# Nanobody substitutions against a 4'-phosphopantetheinyl transferase domain

The nanobody covered a surface formed by the target's N-terminal helices and a nearby loop, with exposed arginines on one side, glutamates on the other and hydrophobic residues among them. The target was a 4'-phosphopantetheinyl transferase domain-containing protein from Eubacteriales.

Target sequence: MVDSQMRGFIRQFTEKEIEEVLKQENQYIAFAKRFSLKEAVYKSLHTFEGIRSFQEIEILTDSNGILFVSLYGRIKEIADKNGISQILLSVSYERDTIVSMAFAE

Starting nanobody (VHH): EVQLVESGGGVVQPGGSLRLSCAASGFSISGYVMSWVRQAPGKGPEWVSSIFRSGTVKLYADSVKGRFTISRDNSKNTLYLQMNSLRPEDTALYYCARDAFFFFDDYFDYSSQGTLVTVSS

Computed backbone of the complex, before any changes:
């Protein structure tokens, strides 16, 4: 059953993110890691304006298997206005806990 | 001006099929998640289906899964709902909507007027 909470959560991810996660061995952890990273990225920008959805903060894996972030929409405008050229990501998973960090520079 | 205009409703016997169309103007549907919503007489709105921007991710209410298929043609700026194996409980006013997102909640900032689908023998 796709209830409103599940629909709301899935809609925080782009189609590309969903496609990547569905290939993962543990899809739940893969979604949780990306969601946690989206939260960390948002906090690193020190703003509460202009975002309606975490789809604007896309977390994907590059050709070397390293997670990276792409910004879209209003959040990209905010990052550009503040001169942010890159965001470095870190995530770990231990004992049912995800620790994520984002460093905007 | 943003407009959504649907068509394809009508009267059909149980087990029959209908295809709804929703033509958008004033914006490109390619930038939005699009949805179908229905409202049966005397009841509140019920979400039916949503389709993500490129069409590779589709979501359905359990009540219609396996019977209804949502699709989009971004080049024609049009959304579709193929309804098969129709049942009397599918009788409702069907309308399409643009999802503007509000965190975890649906937020349909524009919707069509609706087309009546009646399933009766």

Residues are numbered sequentially along each chain, not by an antibody scheme. Every structure and outcome here came from computational prediction, with nothing measured in a laboratory.

At the start, binder residues 54 to 57 gathered around target E15, binder D99 and D106 paired with target arginine side chains, and binder F52 lay against target I10, R11, E15 and I18. Each candidate was made from the best design so far, the incumbent, and compared with it.

## F52W, S54R and F101Y

Predicted affinity rose, and all three substitutions were carried forward. W52 kept the phenylalanine's packing and added a hydrogen bond to the backbone of target F13, which an indole NH can donate and a phenyl ring cannot. R54 traded serine's side-chain hydrogen bond for salt bridges with target E15 and E19. Y101 still packed against target S53, but no longer against R11 or Q55. The new polar contacts plausibly helped, although no substitution was isolated.

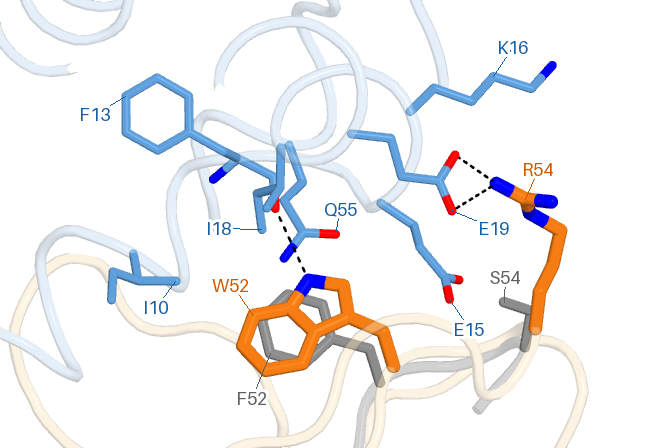
F52W and S54R beside target F13, E15 and E19, with old side chains in gray, new ones in orange and target residues in blue. Only one of the repeated predictions is pictured each time, with dashes for its possible hydrogen bonds; the text follows the consensus of the predictions, so the two can differ.

## R53Q and A100S

This candidate outperformed the incumbent in silico and replaced it. Binder R53 had only grazed target E15 and Q55, whereas Q53 made a backbone hydrogen bond to E15. Meanwhile, binder positions 100 and 103 lost their backbone hydrogen bonds to target R52, so the contacts did not clearly explain the gain.

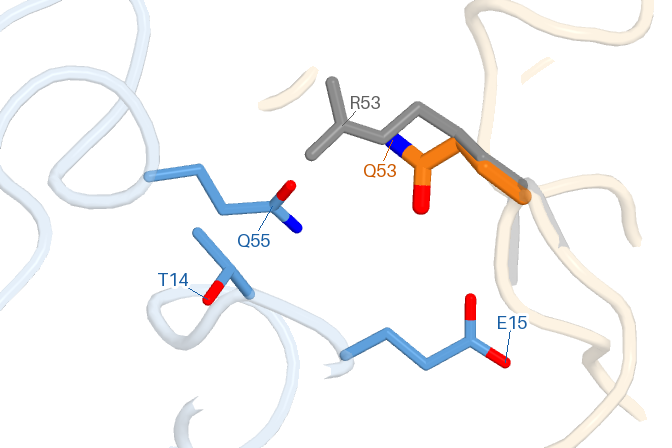
R53Q near target T14, E15 and Q55.

## G55F and V57W

The pair was far inferior by the score and was dropped. Binder G55 and V57 had both made backbone hydrogen bonds to target E15, with V57 also resting on E15 and I18. The candidate could not be placed reliably, leaving its contacts unknown. Two large rings may have crowded this close-fitting turn, or the turn may have needed glycine's backbone freedom.

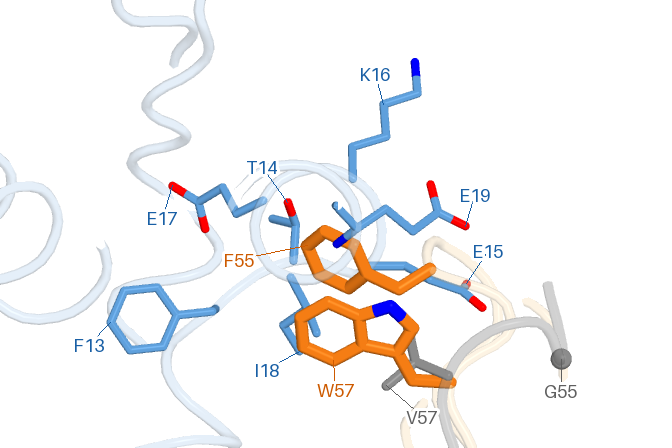
G55F and V57W laid onto the earlier design's pose, near target E15, I18 and E19.

## V33I and Y101L

The modelled interface improved, and both substitutions were kept. V33 had been at the margin of target Q55, while the longer I33 packed against target R11. L101 gave up the tyrosine's packing on target R52 and S53 for glancing contacts, and neighbouring binder F102 gained a backbone hydrogen bond to R11. Together, the changes may have settled the binder around that arginine.

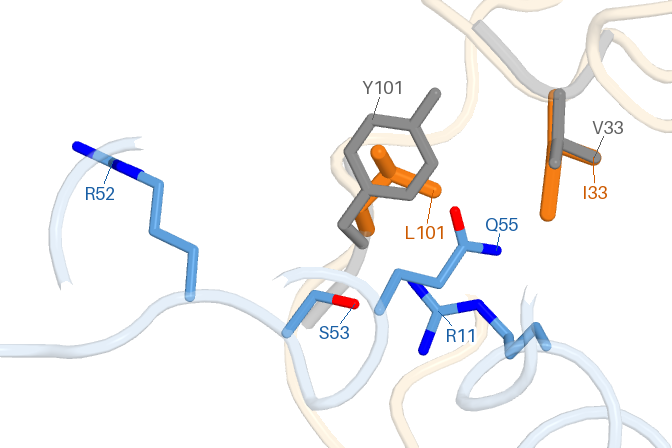
V33I and Y101L with target R11, R52, S53 and Q55.

## F103P

Predicted affinity rose with this single substitution, which entered the incumbent. F103 had packed against target Q12, R52, S53 and F54. Proline retained the S53 and F54 contacts and made a backbone hydrogen bond to Q12. Elsewhere, binder L59 reached target I10, while binder D99 gained packing and S100 a hydrogen bond with target R11. A smaller residue probably let the loop seat better, with proline's rigidity a possible further help.

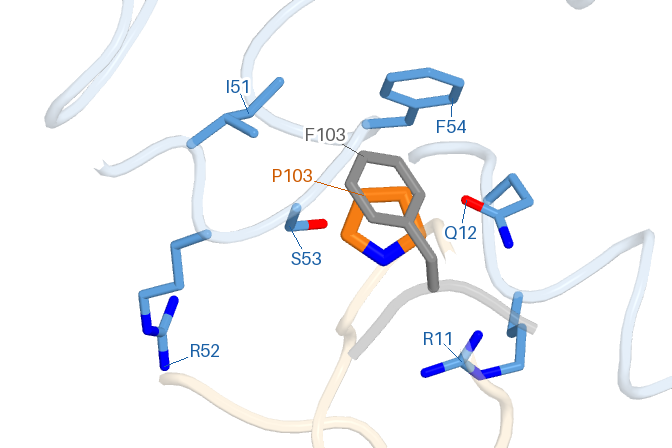
F103P against target Q12, R52, S53 and F54.

## R54Y and P103A

The candidate was about level by the score, so the incumbent stayed. Y54 reproduced the backbone hydrogen bond and packing on target E15 made by R54, whose earlier salt bridges were absent from the incumbent's model. A103 packed on target S53 and F54 as proline had, with its backbone bonding to target R52 instead of Q12. Unless opposite effects cancelled, neither the arginine's charge nor the proline's ring was essential.

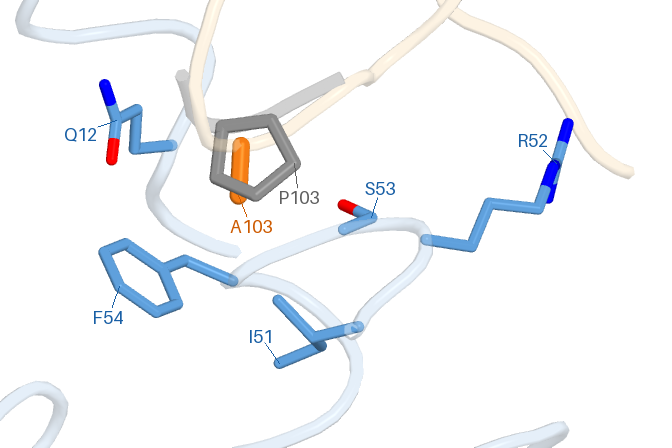
P103A beside target Q12, R52, S53 and F54.

## Y32N and S100Y

Predicted affinity fell sharply, and neither substitution was kept. Binder Y32 had only brushed target R52, and N32 found no stable partner. Y100 lost serine's hydrogen bond to target R11, and binder F102 lost its backbone bond to the same residue. Packing on target I10 and F54 also diminished. Tyrosine may have been too bulky at position 100, though a structural role for Y32 could not be excluded.

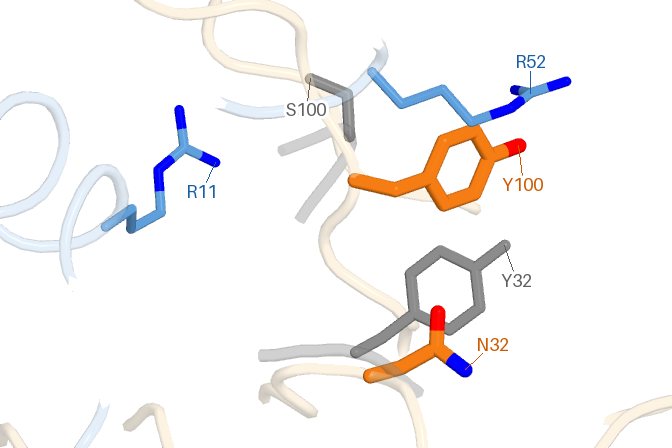
Y32N and S100Y with target R11 and R52.

## L59W, D106Q and F108W

This candidate underperformed by a wide margin in silico and was discarded. Neutral Q106 could not replace the aspartate's salt bridges with target R7 and R11. W108 lost the phenylalanine's packing on R7, and W59 left R7 for target V2 and M6 while keeping I10. Binder D99 also lost its bridge to R7. All three substitutions thus withdrew contacts from one arginine, a likely cause of the decline.

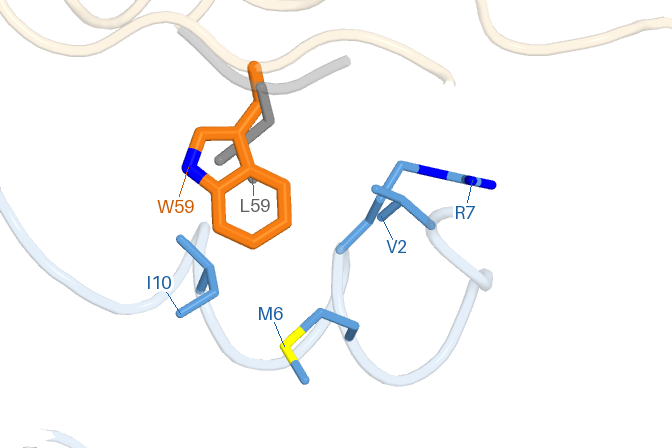
L59W among target V2, M6, R7 and I10.

## W52F, R54S and P103F

The modelled interface deteriorated greatly with these starting residues restored, and the incumbent stood. F52 packed as tryptophan had but lacked the bond to the target F13 backbone. S54 hydrogen-bonded to target E15 in place of packing on it. F103 shifted toward target R52, while binder S100 lost target R11 and binder F104 lost target Y42 and F54. The result agreed with the earlier gains without apportioning them.

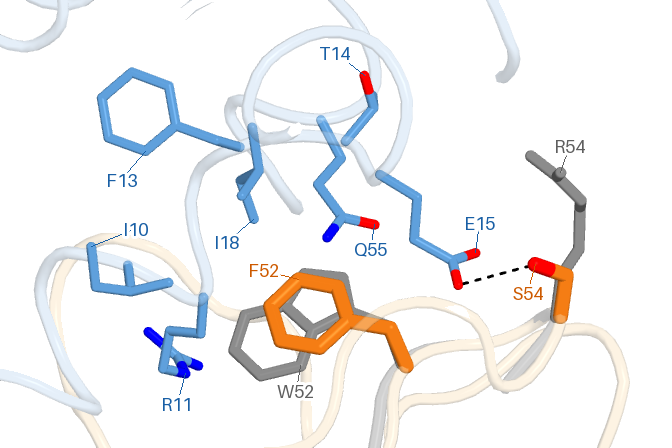
W52F and R54S near target I10, F13, E15 and I18.

## D99S and F104G

The candidate was inferior by the score and was set aside. S99 still touched target R11 but could not form the aspartate's salt bridges with R7 and R11. G104 had no side chain to replace the ring that had rested on target Y42 and F54. Either the lost charge pairing or the lost aromatic packing could have been responsible.

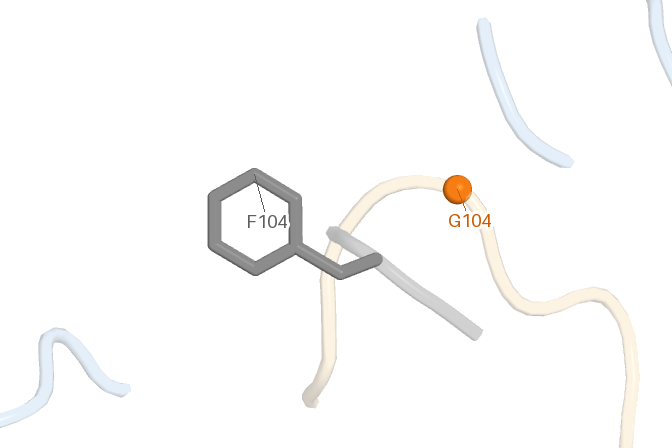
F104G with the old binder laid onto the new pose and no target residue close enough to draw.

## F108Y

Predicted affinity fell, so phenylalanine was retained. F108 had packed against target R7, whereas Y108 held no consistent contact. Binder Y107 gained packing on target R11, but binder W52 lost its own there, L59 left target I10 and D99 lost its bridge to R7. One added hydroxyl apparently disturbed the arrangement around both arginines.

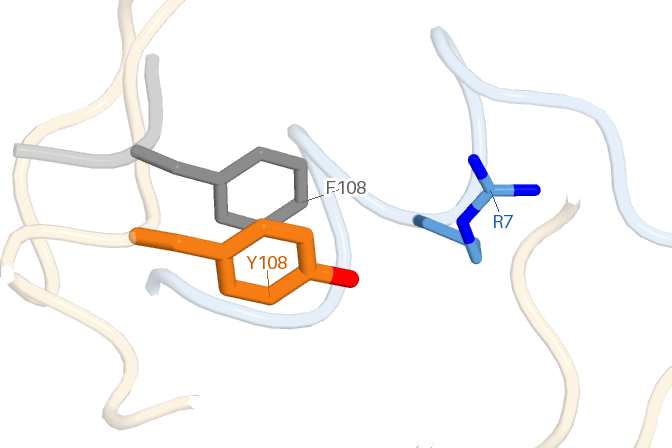
F108Y beside target R7.

## R54N, F102W and D106L

In silico, this combination underperformed heavily and was rejected. N54 preserved the contacts with target E15 and added a hydrogen bond, and W102 kept the backbone bond to target R11. L106 still packed on R11 but gave up the salt bridges to both target arginines, and binder D99 also lost R7. Removal of the carboxylate was the likeliest cause, though it was not tested alone.

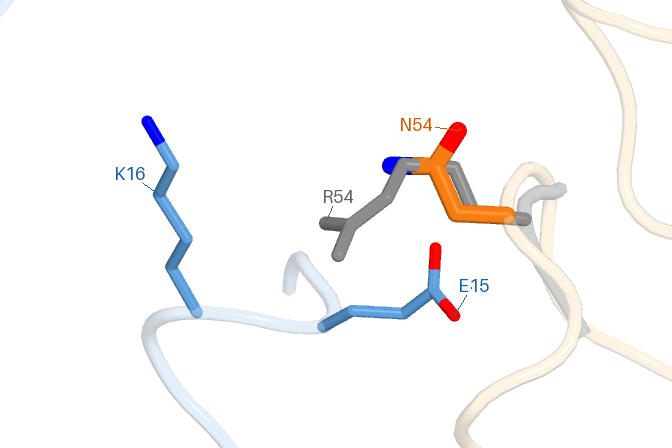
R54N next to target E15 and K16.

## S50K, Q53N and F102L

The modelled interface deteriorated severely, leaving the incumbent in place. Binder S50 had fitted against target R7, whereas K50 brought a positive charge close to target R11, where repulsion would be expected. The shorter N53 lost the hydrogen bond that glutamine was by then making to target Q55. L102 maintained the backbone bond to R11, so the contacts pointed more toward the other two substitutions.

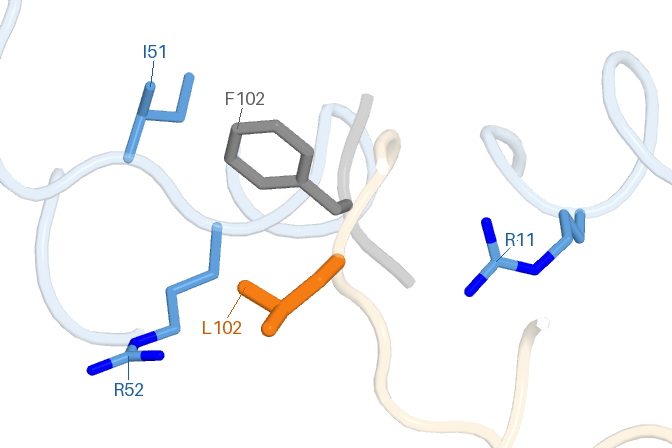
F102L with target R11, I51 and R52.

## W52D and F108Y

Predicted affinity fell steeply, and the pair was not adopted. D52 lost all of tryptophan's contacts with target I10, R11, F13, E15 and I18, and binder R54 and G55 lost their backbone bonds to E15. Y108 hydrogen-bonded to target R7 this time. Because F108Y alone had cost less, the further damage probably came from putting a small acid on a partly hydrophobic patch beside a glutamate.

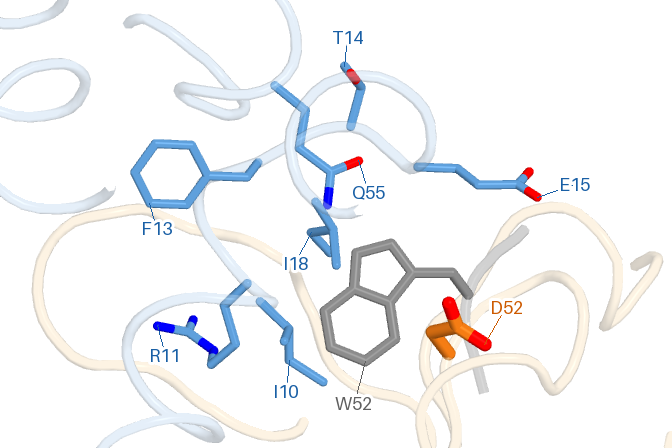
W52D facing target I10, R11, F13, E15 and I18.

## V57H, L59Q and D106E

By the score, this candidate was far inferior and went no further. H57 kept its backbone bond to target E15 and its packing on I18 but stopped packing on E15. Polar Q59 only skimmed target R7 and I10, where leucine had packed. E106 lost both of the aspartate's salt bridges despite having the same charge. Side-chain length may therefore have mattered at 106, although the accompanying substitutions could also have shifted the binder.

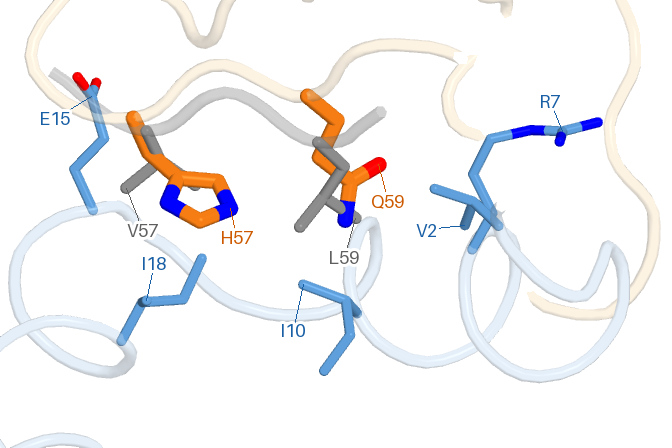
V57H and L59Q near target R7, I10, E15 and I18.

## R54Q and S100Y

The candidate underperformed greatly in silico, and the incumbent remained. Q54 contacted target E15 just as arginine had. Y100 replaced serine's hydrogen bond to target R11 with a backbone one, and binder D99 stopped packing there. Binder F102 and D105 gained backbone bonds, so the contacts explained the size of the drop poorly. S100Y was the stronger suspect, having appeared in an earlier large decline.

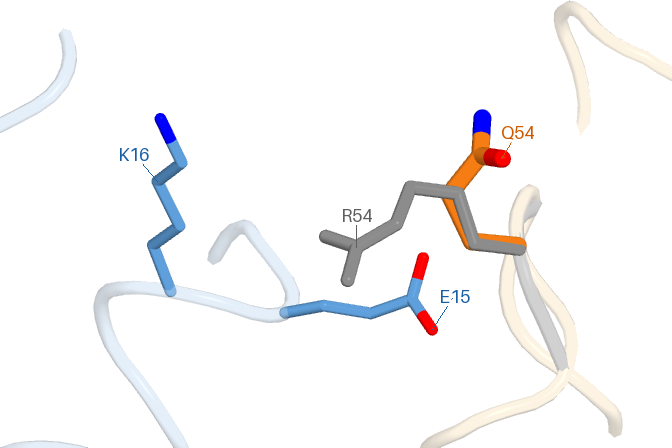
R54Q alongside target E15 and K16.

## D99Q and F108Y

A large fall in predicted affinity ruled this pair out. Q99 packed on target R11 but formed no salt bridge with it or R7, and Y108 again lost the packing on R7. Binder S100 and F102 also lost their hydrogen bonds to R11, while L101 gained packing on target R52. The fall exceeded that of F108Y alone, suggesting that the charge at 99 helped organize this region.

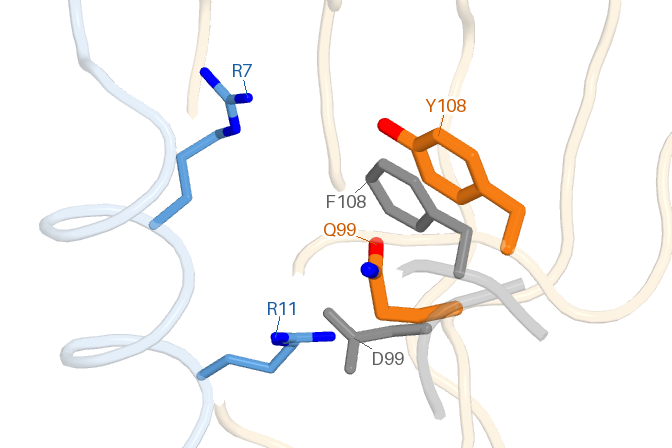
D99Q and F108Y with target R7 and R11.

## The final design and what the predictions favored

The best design was the incumbent established by F103P. It carried V33I, F52W, R53Q, S54R, A100S, F101L and F103P, was far superior to the start by the score, and had a confidently predicted interface.

Final sequence: EVQLVESGGGVVQPGGSLRLSCAASGFSISGYIMSWVRQAPGKGPEWVSSIWQRGTVKLYADSVKGRFTISRDNSKNTLYLQMNSLRPEDTALYYCARDSLFPFDDYFDYSSQGTLVTVSS

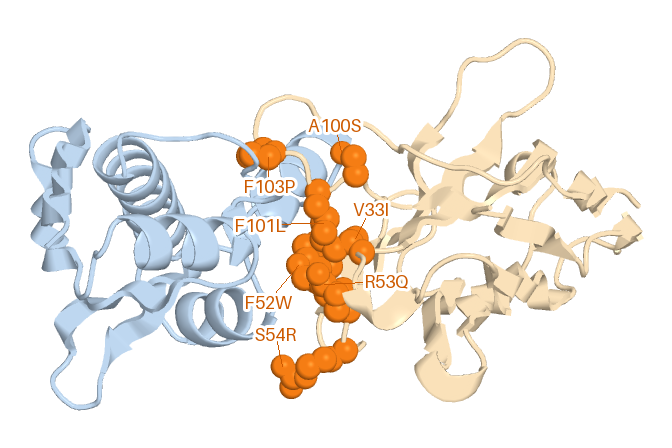
The whole final complex, with the target in pale blue, the binder in pale orange and side chains that differ from the start as orange spheres.

The predictions favored a binder that met target R7 and R11 with aspartates at 99 and 106, surrounded by packing from binder I33, W47, L59 and F108 and by small serines at 50 and 100. Around target E15, they favored tryptophan at 52, for packing and a bond to the target backbone, and an intact turn containing binder G55, T56 and V57. Position 54 kept its backbone bond with every side chain tried. Near target F54 and Y42, they preferred a compact residue at 103, proline or possibly alanine, followed by phenylalanine at 104.

Candidates fared worse in the models when they neutralized either aspartate, lengthened D106, placed lysine at 50 or an acid at 52, or put large rings at 55, 57 or 100. Those warnings came from combined substitutions and remained inferences. Only the predicted benefit of F103P and the predicted cost of F108Y were shown in isolation.